# Side-chain changes in a nanobody modelled against ribosomal protein bS6

The target was the small ribosomal subunit protein bS6 from Alphaproteobacteria.

Target sequence: MALYEHLLIARQDISAQAVDALATHLKTIVEGEGGKVEKQEYWGLRGLAYRIKKNRKGHYVLLNINAPAKAVIELERQLKINEDVLRFLTVKVEAFEVSSNKARRDDRADKPEAENTEELV

Starting nanobody, numbered sequentially along the chain: QVQLVESGGGLVQAGDSLRLSCAASGRTDSLLVLGWFRQAPGKERERVASIYTLWDSTDYADSVKGRFTISRDNAKRTLYLQMNTLKPEDTAVYYCAARDMYFRDYWGQGTQVTVSS

Backbone model:
Amino acid sequence: MALYEHLLIARQDISAQAVDALATHLKTIVEGEGGKVEKQEYWGLRGLAYRIKKNRKGHYVLLNINAPAKAVIELERQLKINEDVLRFLTVKVEAFEVSSNKARRDDRADKPEAENTEELV
Amino acid sequence: QVQLVESGGGLVQAGDSLRLSCAASGRTDSLLVLGWFRQAPGKERERVASIYTLWDSTDYADSVKGRFTISRDNAKRTLYLQMNTLKPEDTAVYYCAARDMYFRDYWGQGTQVTVSS
């Protein structure tokens, strides 16, 4: 059993209901391998690339997973073949991030720029 | 969570090459994008190059396309900027920057690059 922070990015043009169904399917995979999804957060439709003006968007979902490694292996295997999934990131952690809010303030911001940005935090 | 330290700056002549390094420490496996910015005296900071971890892609400012190359060594947790055919207008403080999966931004302290004619 280990702790994982999992970020899922789904195609822009699917419904919020389809995104929820996808997250539920992932929860079923995790539970079937003896794990648990401790938290699920929907972070909304956000830009996919650093340059936001010409970016496509995607649905961002965070899952906090407590599971054996085989659950994550199977979850990622299924995500790789799912046509609605653009990208995902799984990070093994010692403790879940204690975030009181959704993703930080500006998901469309370019990388920090001196003249224009105060978001070093 | 993430610390960034640049190195490799210095004084060079026009036409020379220089390679900048950025050592990253902390929770670097959570990073979505890494990049290089620069700020010349009297000018606004500008983006030079970016590498997007989830898309396996890079992007460059027009002023450096074909001359600069961003790259990354995951084993060494190091970001690089190879700067070829340097010009006096490339003179600036160069900053390493990153954004994590929670969209937090991290900056290095910068390294000076000076290109004399």

Every structure, gain and loss described here was computed rather than measured.

## M101L

M101L was predicted to weaken binding greatly. In CDR3, Met101 had rested against Glu5, Leu7 and Leu89 on the target's strands. Leucine is similarly hydrophobic but branched and less flexible. No reliable complex emerged to explain the loss, and the starting design remained the baseline.

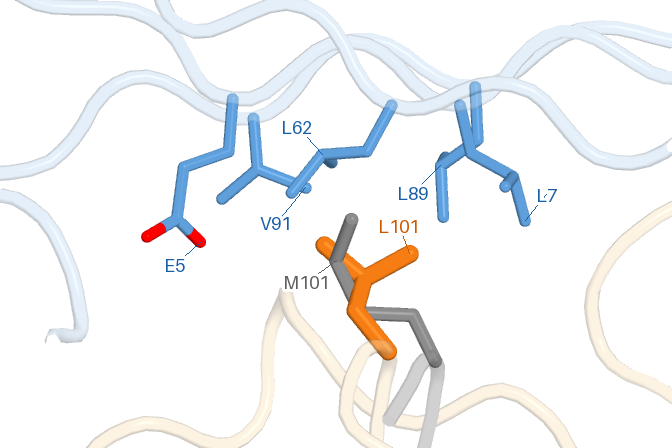
M101L near target Glu5, Leu7 and Leu89, with the old side chain gray, the new one orange and target residues blue. In every panel, a dashed line is a polar contact in that particular model; the text goes by what most predictions agree on, which may be fewer bonds.

## L54F

L54F ranked worse and was dropped. Leu54 in CDR2 had lain against target Arg87 and formed a backbone hydrogen bond with it. The larger phenylalanine instead met target Lys80 and Phe88, and the nanobody shifted. New contacts with target Leu89, Ala49 and Tyr50 apparently did not compensate.

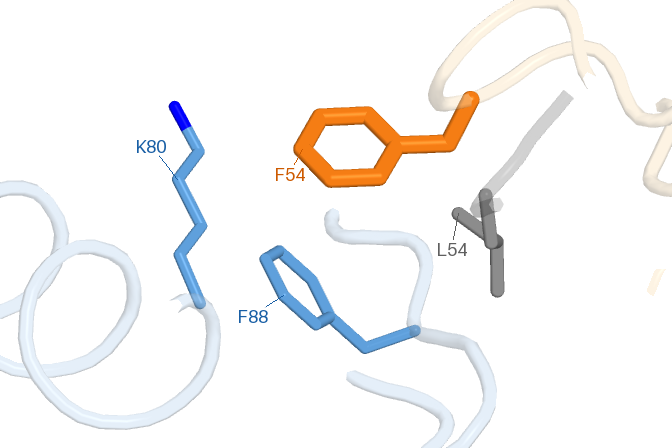
L54F near target Lys80 and Phe88, with the old binder laid onto the new pose.

## L34Y + R99Y

This pair was computed to be unfavorable and was not kept. CDR1 position 34 had no persistent target contact with either side chain. In CDR3, Arg99 had grazed target Glu119, whereas tyrosine lay against Lys111. The nanobody moved, and its Trp55 replaced Tyr52 against target Tyr50.

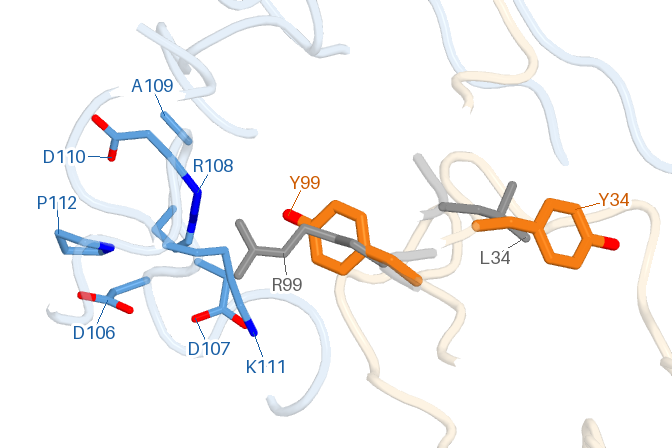
L34Y + R99Y with target residues Asp106 to Pro112.

## Y52G + Y102G

These changes gave a large predicted loss and were discarded. Tyr52 in CDR2 had contacted target Ala49 and Tyr50. Tyr102 in CDR3 had hydrogen-bonded to target Glu5 and touched Trp43, Leu62 and Glu97. Glycine removed both rings and probably loosened the loops, and no dependable arrangement was found.

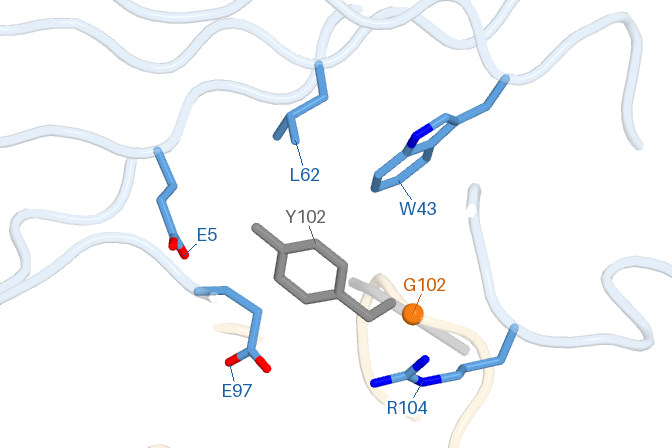
Y102G near target Glu5, Trp43 and Leu62, laid onto the earlier design's pose.

## F103L

F103L was predicted to strengthen binding and became the baseline. Phe103 in CDR3 had contacted target Arg46, Tyr60 and Asp107. Leucine kept the first two and exchanged Asp107 for Trp43, suggesting that a smaller hydrophobic group fitted this aromatic patch better. The nanobody shifted: Leu54 left target Arg87, while Leu32, Val33 and Ser50 reached target Leu89, Ala49 and Tyr50, respectively.

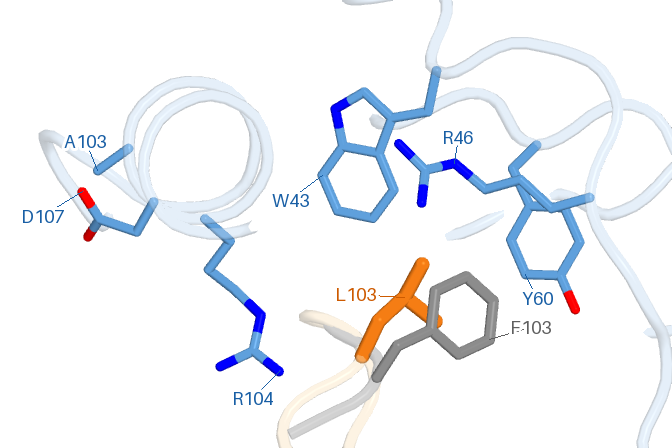
F103L near target Trp43, Arg46, Tyr60 and Asp107.

## T58M + M101L

The combination ranked better and was carried forward. CDR2 position 58 only brushed target Tyr50, before and after. Leu101 retained methionine's contacts with target Glu5, Leu7 and Val91 and traded His6 for the hydrophobic Leu89. Since M101L alone had ranked far worse in the starting design, its effect apparently depended on F103L, T58M or both.

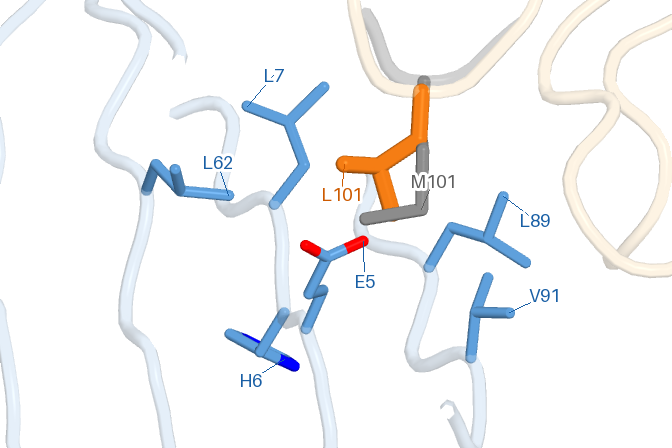
M101L near target Glu5, His6, Leu7, Leu89 and Val91.

## Y52F + L103S

This variant ranked far worse, leaving the baseline unchanged. Tyr52 had hydrogen-bonded to the backbone of target Ala49 while contacting Tyr50, Ile52 and Arg87. Phenylalanine lacks its hydroxyl, and serine offers little nonpolar surface to replace Leu103 against target Trp43. Either could explain why the complex could not be modelled with confidence.

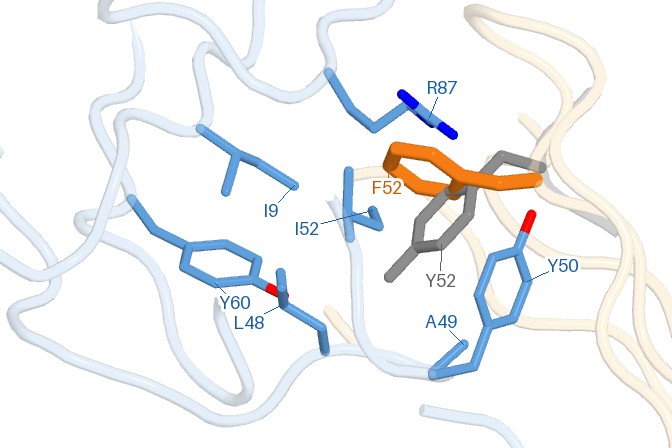
Y52F near target Ala49, Tyr50, Ile52 and Arg87, laid onto the earlier design's pose.

## L103I + D105H

A large predicted loss ruled out this pair. Isoleucine, which branches nearer the backbone than leucine, kept target Trp43 and Tyr60 but lost Arg46. Also in CDR3, Asp105 had rested on target Leu120, whereas histidine only skimmed Thr117 and Val121. Both reductions in contact may have mattered.

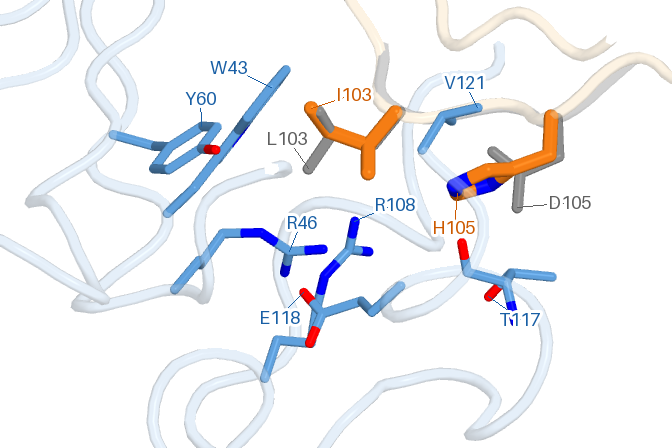
L103I + D105H near target Trp43, Arg46, Tyr60, Thr117 and Val121.

## Y52K + L103R

These changes were predicted to be very harmful and were rejected. Lys52 lost tyrosine's hydrogen bond and kept contact only with target Ala49. Arg103 left the aromatic patch for target Ala103 and Asp106, and its positive charge lay near target Arg46, where repulsion would be expected. The nanobody shifted as well.

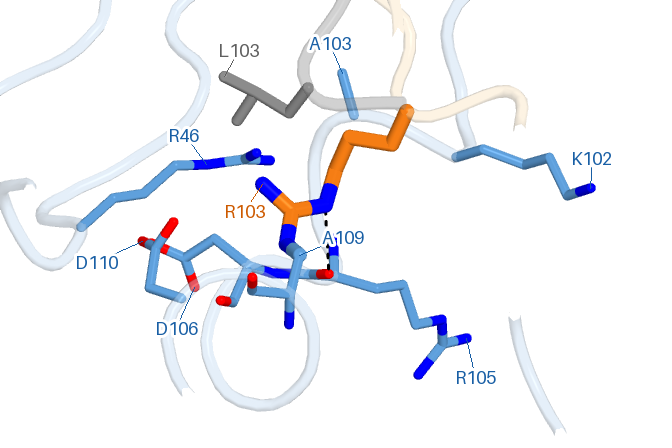
L103R near target Arg46, Ala103 and Asp106.

## L31P + A98I

The pair ranked far worse and was set aside, with no credible complex obtained. Leu31 in CDR1 had only marginally reached target Leu89, and Ala98 in CDR3 had no lasting target contact. The contacts therefore explained little, though rigid proline or bulky isoleucine may have distorted the loops.

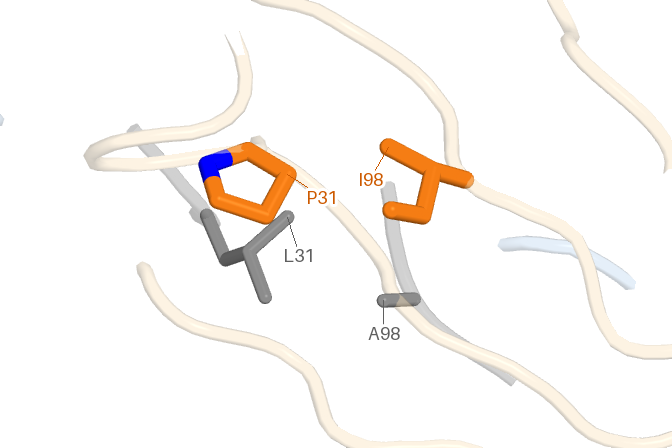
L31P + A98I, with no target residue close enough to be drawn.

## S57T + R99Y

This variant was computed to be strongly unfavorable and was not retained. Ser57 in CDR2 had hydrogen-bonded to target Tyr50 and Arg87, and Arg99 had lain against Leu120 and Val121 at the target's C terminus. Threonine's extra methyl or tyrosine's rigid ring may have disturbed these sites, but the resulting model was too uncertain to tell.

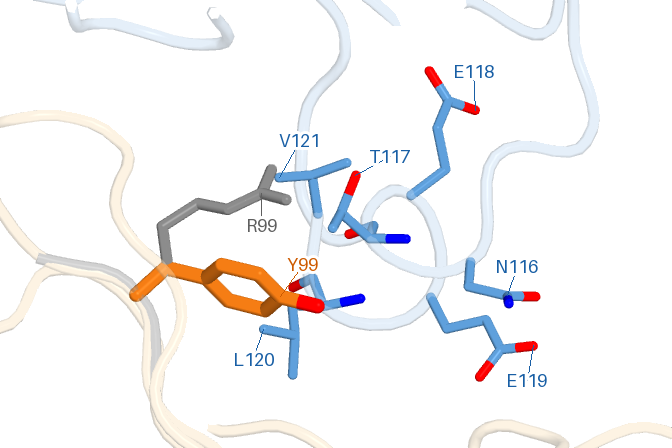
R99Y near target Glu119, Leu120 and Val121, laid onto the earlier design's pose.

## S57D + Y102V

A predicted gain made this variant the new baseline. Asp57 preserved the backbone hydrogen bond to target Tyr50, and its negative charge turned serine's hydrogen bond with Arg87 into a salt bridge. The smaller Val102 gave up target Glu5, Leu62 and Ser99, kept Trp43 and Glu97, and added a backbone hydrogen bond to Asn101. Elsewhere, Tyr52 gained a backbone hydrogen bond to target Tyr50, and Leu54 left target Phe88. Charge pairing plausibly helped, but neither change was tested alone.

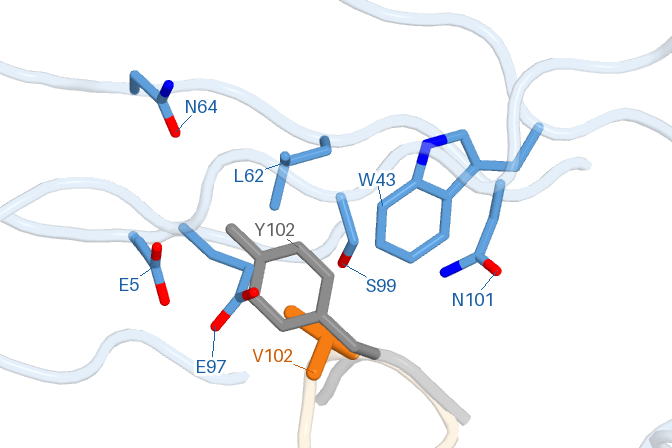
Y102V near target Glu5, Trp43, Leu62, Glu97 and Asn101.

## L101V + L103F

These changes were predicted to weaken binding sharply and were dropped. Leu101 had spanned target Glu5, Leu7, Leu89 and Val91, which valine may be too short to do. Phenylalanine restored the ring that had earlier ranked below leucine beside target Arg46 and Tyr60. No trustworthy placement emerged.

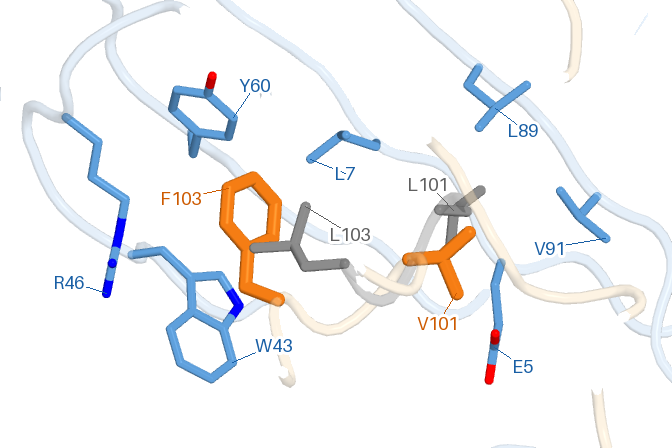
L101V + L103F near target Leu7, Trp43, Arg46, Tyr60 and Leu89.

## L31S + D57G

The variant ranked far worse, so the baseline stood. Leu31 had made only glancing contact with target Leu89, whereas Asp57 had bonded to target Tyr50 and Arg87. Glycine cannot form the salt bridge, a plausible cause, although the complex was poorly defined and serine may have contributed.

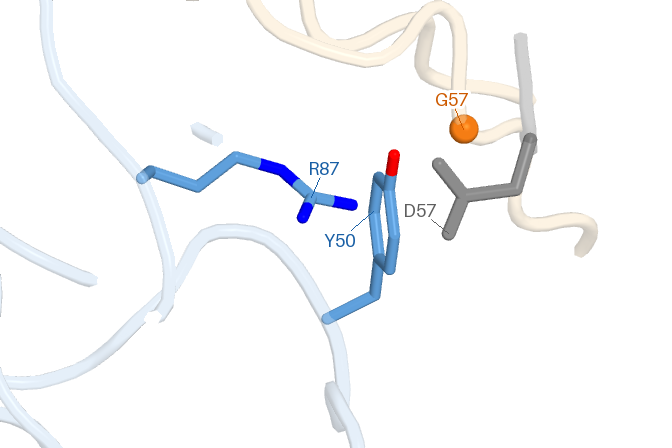
D57G near target Tyr50 and Arg87, laid onto the earlier design's pose.

## S30R + L103G

This pair gave a predicted loss and was not adopted. In CDR1, Arg30 kept serine's contact with target Val91 and added salt bridges to Glu5 and Glu97. Gly103, however, no longer held target Trp43, Arg46 or Tyr60, and Leu101 and Val102 lost target Leu89 and Glu97, respectively. The lost packing apparently outweighed the new charge pairs.

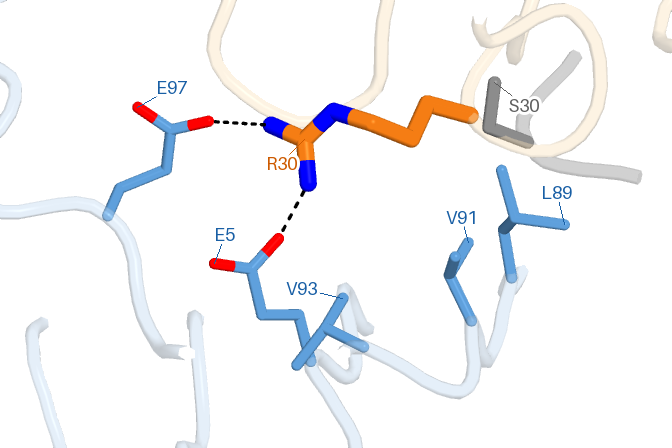
S30R near target Glu5, Val91 and Glu97.

## R99I + L103F

The combination was computed to be highly unfavorable and was discarded. Isoleucine replaced the long arginine that had reached target Leu120 and Val121, while phenylalanine again enlarged the side chain facing target Trp43, Arg46 and Tyr60. Without a reliable structure, the cause remained open.

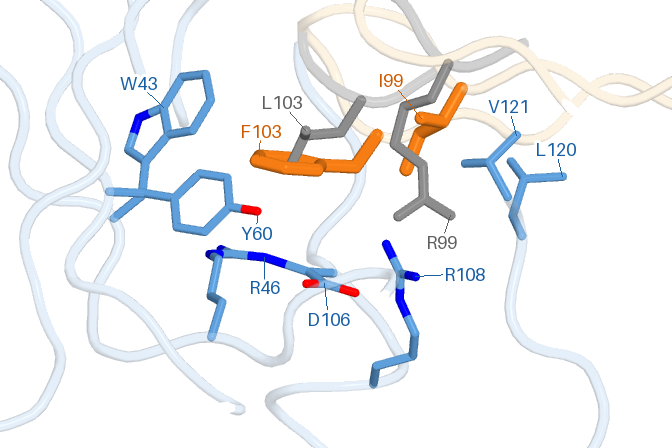
R99I + L103F near target Trp43, Arg46, Tyr60, Leu120 and Val121.

## S50F + L103V

This variant ranked far worse and was rejected. In CDR2, Phe50 kept serine's contact with target Tyr50 and added Leu120. Val103, like isoleucine before it, retained target Trp43 and Tyr60 but missed Arg46. The nanobody shifted, and Tyr52 and Val102 lost their backbone hydrogen bonds, which may have contributed.

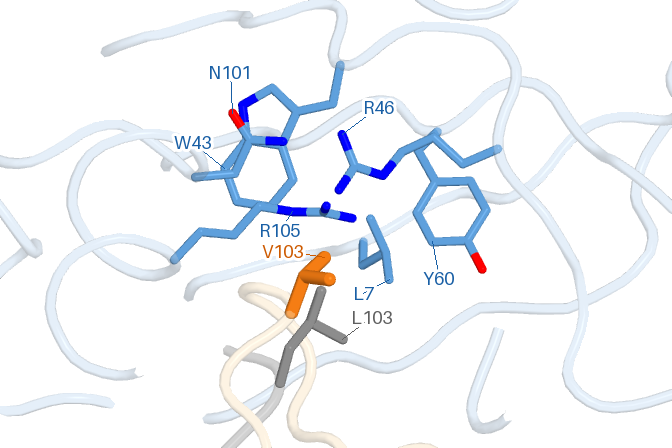
L103V near target Trp43, Arg46 and Tyr60.

## The final design and the target's preferences

The best design carried S57D + T58M + M101L + Y102V + F103L. It ranked far better than the start, and its interface was modelled with confidence.

Final sequence: QVQLVESGGGLVQAGDSLRLSCAASGRTDSLLVLGWFRQAPGKERERVASIYTLWDDMDYADSVKGRFTISRDNAKRTLYLQMNTLKPEDTAVYYCAARDLVLRDYWGQGTQVTVSS

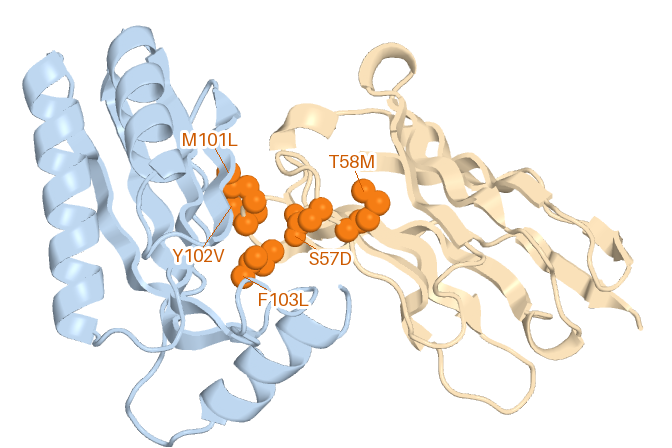
The final complex, with the target pale blue, the binder pale orange and side chains that differ from the start as orange spheres.

The predictions favored medium-sized aliphatic side chains in CDR3: Leu103 against target Trp43, Arg46 and Tyr60, Val102 beside Trp43, and, in this background, Leu101 over Leu7, Leu89 and Val91. In CDR2, they favored Tyr52, hydrogen-bonded to the target's Ala49–Tyr50 loop, and an acidic residue at 57 facing target Arg87. The binder's Arg104 paired with target Glu97, while Arg99 and framework Phe37 contacted the target's C terminus.

The predictions disfavored phenylalanine at binder position 54 and variants that replaced Tyr52 or Arg99, removed the side chain at 57, or made position 103 aromatic, beta-branched, very small or positively charged. Most of that evidence came from paired changes, so the individual preferences remained inferences.